User: The target is a nitroreductase from Actinomycetes, possibly a single domain of it.

Target sequence: MVVADYGGARYLVSMLGENANWVRNVRAADGRAVLRRRGIEHVHLEEVAAPERAPILRRYLEIAPGARPHFPVDMRSPLTEYERIASLYPVFRVVDNG

Starting minibinder, 63 residues: PPPALRHLSPEQREAVARLRERGYTDEELDEIYRRNPGARIVAFAYEDDGDEDVYLLAVPPEQ

Where does the binder sit?

Reply: All structures and binding outcomes here come from computation, not experiment. The site centers on the target strand from Arg32 to Arg36, with Ile40 and His42 alongside. The binder's second helix lies against these residues, while its first strand and the following loop reach target Trp22, Asn25 and Met1. Each variant is compared with the parent, the best design so far, and all mutations are in the binder.

User: What does I32Y do?

Reply: Ile32, in the second helix, rests on target Val34 and Ile40. Tyrosine is predicted to weaken binding. No reliable pose emerges, perhaps because the ring is too bulky for this hydrophobic patch.

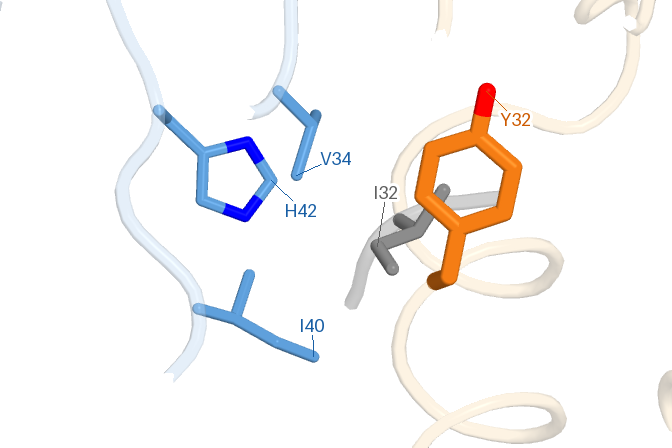
I32Y beside target Val34, Ile40 and His42, with the old side chain gray, the new one orange and target residues blue. Here and below, any dashes link polar atoms that lie close in one sampled model; only those that persist from model to model count as bonds in the text.

User: And G23Q?

Reply: Loop residue Gly23 hydrogen-bonds through its backbone to target Arg36. The mutation is computed to be unfavorable, and the binder's placement becomes uncertain. The loop may need glycine's small size or backbone freedom.

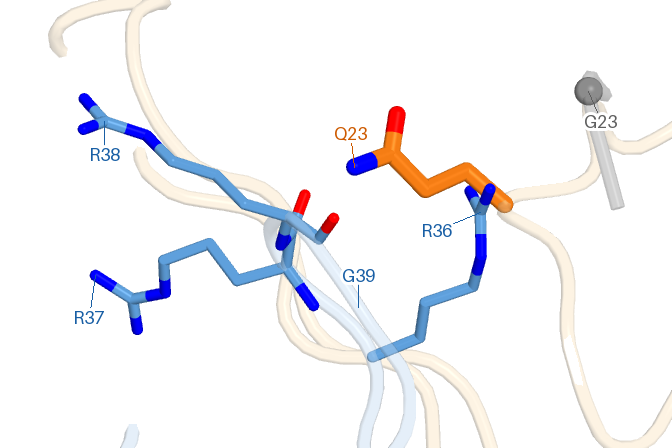
G23Q laid onto the parent's pose, near target Arg36 through Gly39.

User: What about E28L, N36M and L57F together?

Reply: Helix residue Glu28 forms a salt bridge with target Arg36 and touches Ile40. Loop residue Asn36 hydrogen-bonds to target Arg32, and Leu57, in the second strand, grazes Arg32 and Ala33. The combination is predicted to diminish binding, leaving no dependable pose. Lost polar contacts could matter, but no mutation can be singled out.

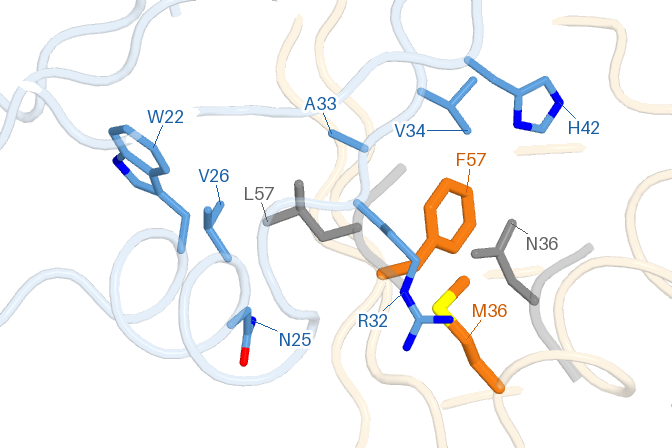
L57F and N36M with target residues including Arg32, Ala33 and Val34.

User: How does L56F fare?

Reply: Leu56, in the second strand, only brushes target Ala33 and Val34. Predicted binding is about unchanged, so the parent stays. Phe56 makes a backbone hydrogen bond with Val34, and binder Val59 meets target Ala29, without evident benefit.

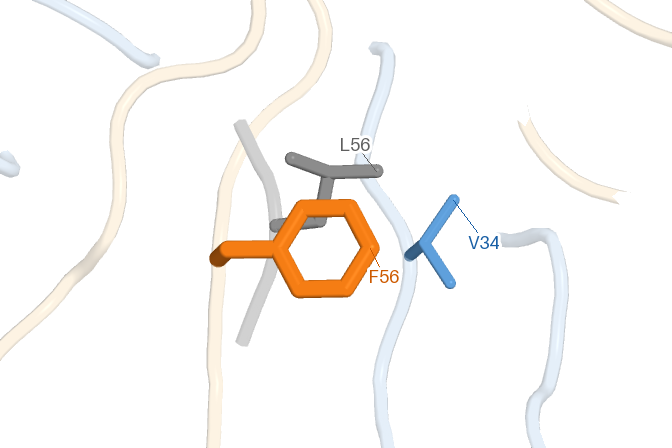
L56F beside target Val34.

User: What happens with E28K?

Reply: This replaces the glutamate that pairs with target Arg36 and touches Ile40. Lysine is computed to be unfavorable, and the pose is unresolved. Its positive charge plausibly repels the arginine.

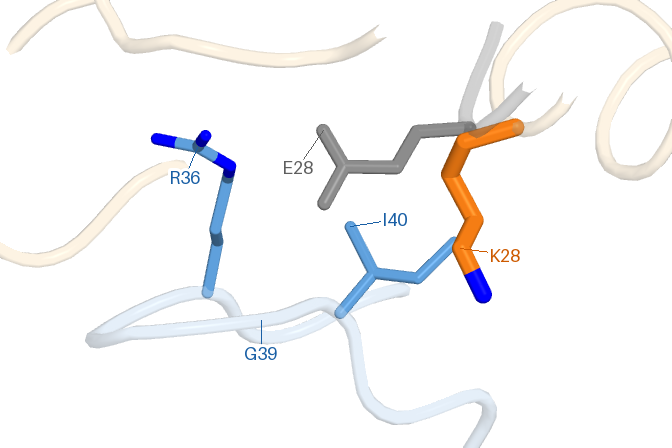
E28K laid onto the parent's pose, near target Arg36, Gly39 and Ile40.

User: And R35L?

Reply: Arg35, in the second helix, leans on target His42. The swap is computed to be neutral and is not kept. Leucine touches the same histidine, suggesting that this contact needs no charge.

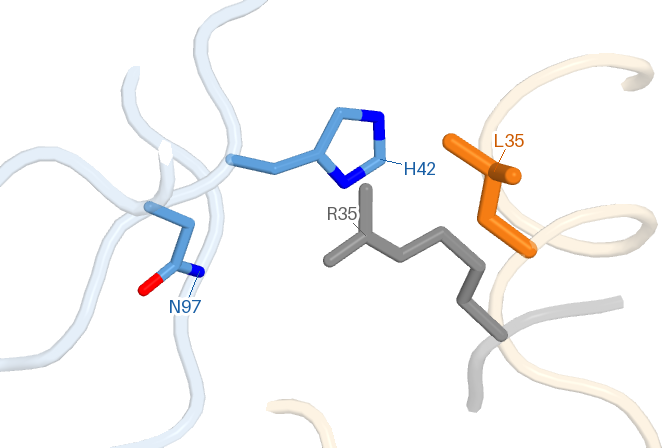
R35L near target His42 and Asn97.

User: What does G23D do?

Reply: It again replaces the glycine whose backbone bonds to target Arg36. Aspartate is predicted to weaken binding and yields no trustworthy pose. Although an acid could attract arginine, both aspartate and glutamine fare worse than glycine, which points to a constraint on space or loop shape.

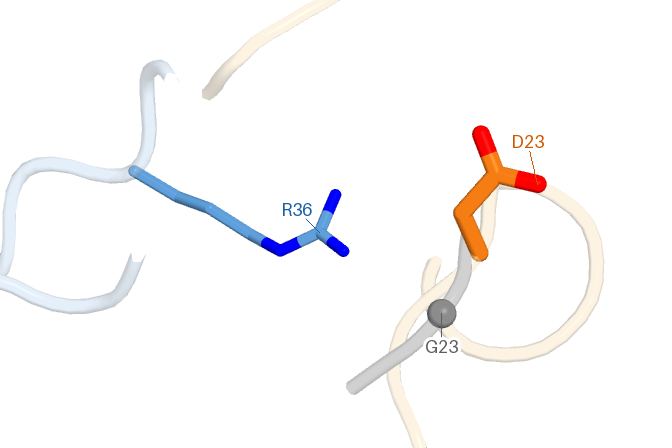
G23D beside target Arg36.

User: How about E31R, I32Q and A45M?

Reply: In the second helix, Glu31 touches target His42, and Ile32 covers Val34 and Ile40. Binder loop residue Ala45 has no lasting contact. Together the mutations are computed to be unfavorable, with no settled placement. Polar glutamine may suit the hydrophobic patch poorly, though its effect is not isolated.

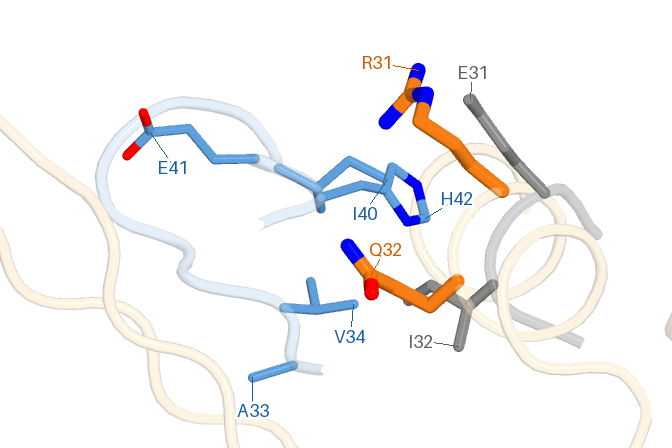
I32Q and E31R laid onto the parent's pose, near target Val34, Ile40 and His42.

User: And Y24F?

Reply: Loop residue Tyr24 lies against target Arg36 and Ile40. Removing its hydroxyl is predicted to strengthen binding, and this variant replaces the starting design as parent. Phe24 keeps both contacts. Elsewhere, binder Asp49 gains contact with target Met15 and a hydrogen bond to Tyr60, while binder Tyr46 leaves target Met1. The hydroxyl may be costly to bury, though the local contacts do not explain the gain.

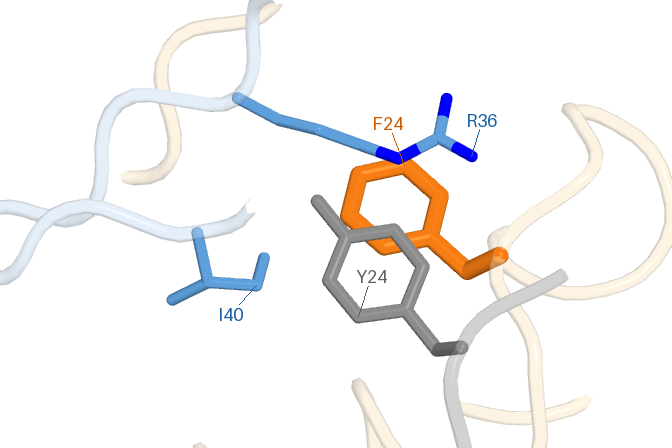
Y24F beside target Arg36 and Ile40.

User: What about E31D, E47D and L56I?

Reply: In this parent, Glu31 skims target His42, loop residue Glu47 touches target Met1, and Leu56 sits among target Met1, Leu12, Trp22, Leu35 and Leu45. Predicted binding hardly moves, so none is kept. Asp31 hydrogen-bonds to His42, Asp47 nearly loses Met1, and Ile56 retains every partner but Leu45. Binder Asp49 trades target Met1 and Val2 for Gly66. These gains and losses may cancel.

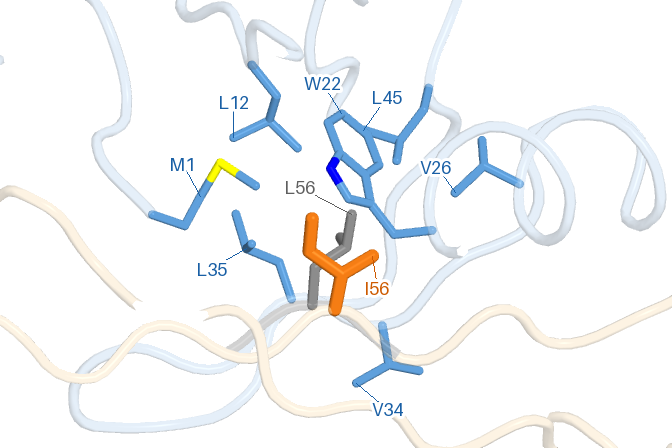
L56I among target residues including Met1, Leu12, Trp22 and Leu35.

User: How do G23A, E47R and V54G fare?

Reply: All are in loops: Gly23 bonds to target Arg36, Glu47 touches Met1, and Val54 contacts Met1 and Arg37. This variant is predicted to diminish binding sharply, and its pose is unreliable. Losing Gly23 fits the earlier results, but charge reversal or lost valine packing could also contribute.

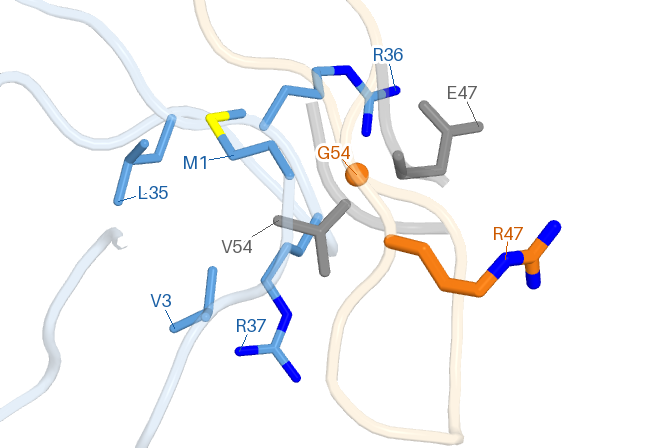
E47R and V54G with target residues including Met1 and Arg37.

User: And F24K?

Reply: Phe24 rests on target Arg36 and Ile40. Lysine is computed to be strongly unfavorable, giving no credible pose. It probably sacrifices the ring's packing while bringing positive charge near Arg36.

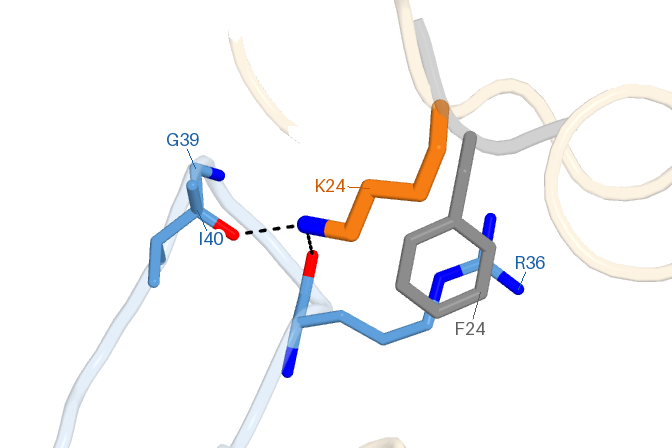
F24K near target Arg36, Gly39 and Ile40.

User: What happens with E28W, V54D and P60W?

Reply: Glu28 pairs with target Arg36 and touches Ile40, Val54 contacts Met1 and Arg37, and Pro60, in the second strand, meets target Ala29. The trio is predicted to boost binding and becomes the parent. Trp28 spreads over Arg36, Gly39 and Ile40. Asp54 keeps valine's partners and hydrogen-bonds to Met1's backbone, while Trp60 touches target Ala28. Binder Arg22 takes over from Gly23 in bonding to Arg36, and binder Glu31 hydrogen-bonds to target His42. Broader packing may offset the lost salt bridge, but the credit cannot be divided.

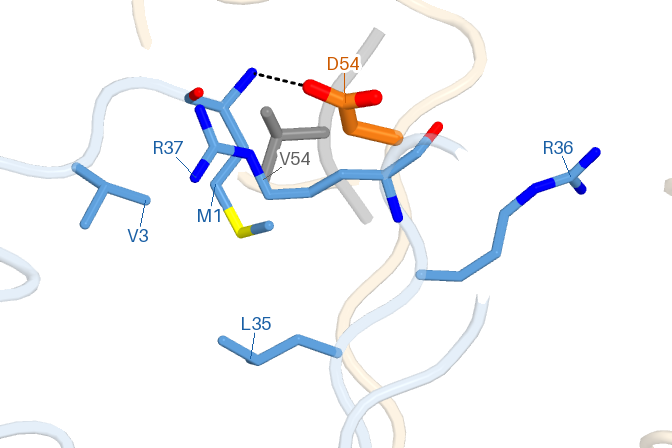
V54D with target residues including Met1 and Arg37.

User: What does W60L do?

Reply: Trp60 contacts Ala28 on a target helix. Leucine is predicted to strengthen binding greatly and is carried forward. It reaches both Ala28 and Ala29, and binder Asp49 picks up target Ala64. A medium-sized aliphatic side chain seems to fit these alanines better than a bulky indole.

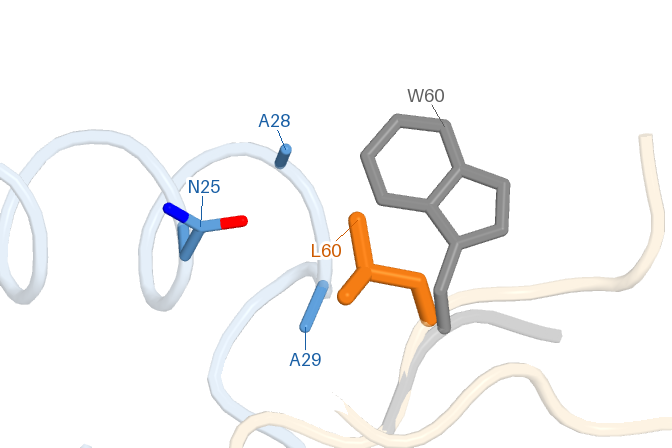
W60L near target Asn25, Ala28 and Ala29.

User: How about L56E?

Reply: Leu56 now lies against target Trp22. Glutamate is predicted to weaken binding greatly, so leucine stays. The pose shifts: Glu56 pairs its backbone with target Arg36, binder Tyr55 gains target Met1, Val3 and Leu35, and binder Asp48 loses target Val2 and Met15. This hydrophobic area probably disfavors a charge, since it tolerates phenylalanine and, in a combined variant, isoleucine.

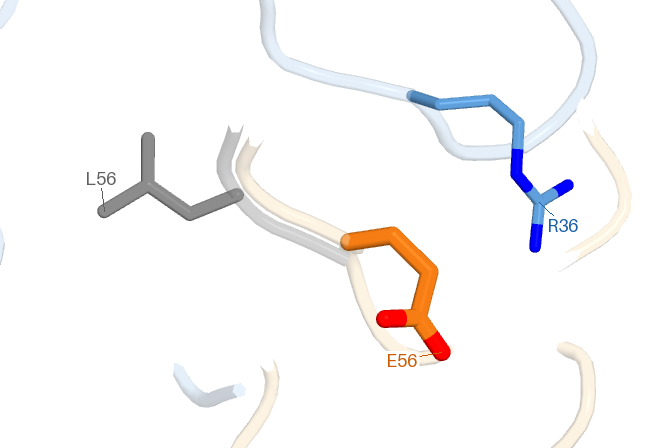
L56E beside target Arg36, with the parent laid onto the new pose.

User: And Y46F?

Reply: In the current parent, loop residue Tyr46 touches target Met1. The mutation is computed to be favorable and is kept. Phe46 contacts both Met1 and Trp22, binder Asp51 forms a backbone hydrogen bond with Met1, and binder Leu56 adds target Val26 and Leu35. Without its hydroxyl, the ring may settle more easily among nonpolar neighbors.

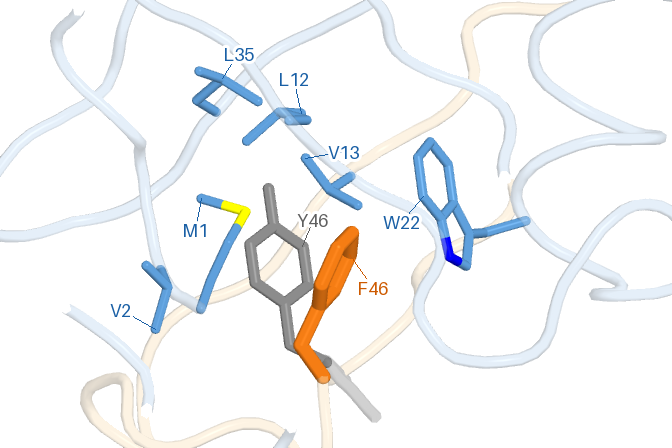
Y46F among target residues including Met1, Trp22 and Leu35.

User: Which design is best overall?

Reply: The variant carrying Y24F, E28W, Y46F, V54D and P60L is predicted to bind far better than the start, with a confidently modelled interface.

Final sequence: PPPALRHLSPEQREAVARLRERGFTDEWLDEIYRRNPGARIVAFAFEDDGDEDDYLLAVLPEQ

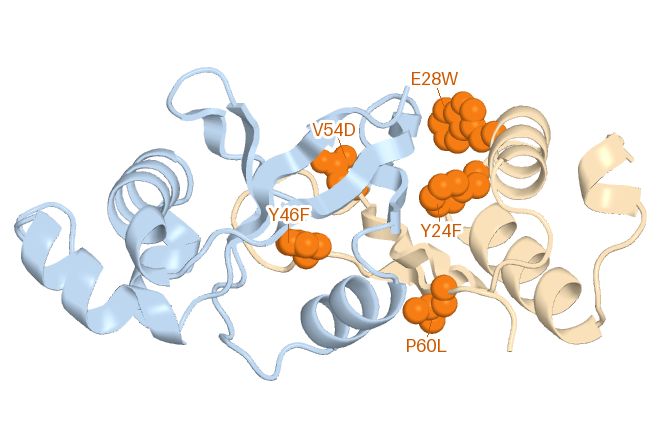
The final complex, with the target pale blue, the binder pale orange and side chains that differ from the start as orange spheres.

User: What does this target want from a binder?

Reply: The predictions favor nonpolar packing around a paired strand, in which binder Tyr55, Leu57 and Val59 make backbone hydrogen bonds with target Arg36, Val34 and Arg32.

On one side, they favor Phe24 against target Arg36 and Ile32 over Val34 and Ile40, with glycine kept at binder position 23. On the other, they favor Phe46 against target Met1 and Trp22, a hydrophobic residue at 56, and Leu60 over target Ala28 and Ala29. Binder Trp28 and Asp54 are supported only as part of a combination, while position 35 accepts arginine or leucine.

They disfavor lysine at binder positions 24 and 28 near target Arg36, glutamine or aspartate at 23, tyrosine at 32, and glutamate at 56.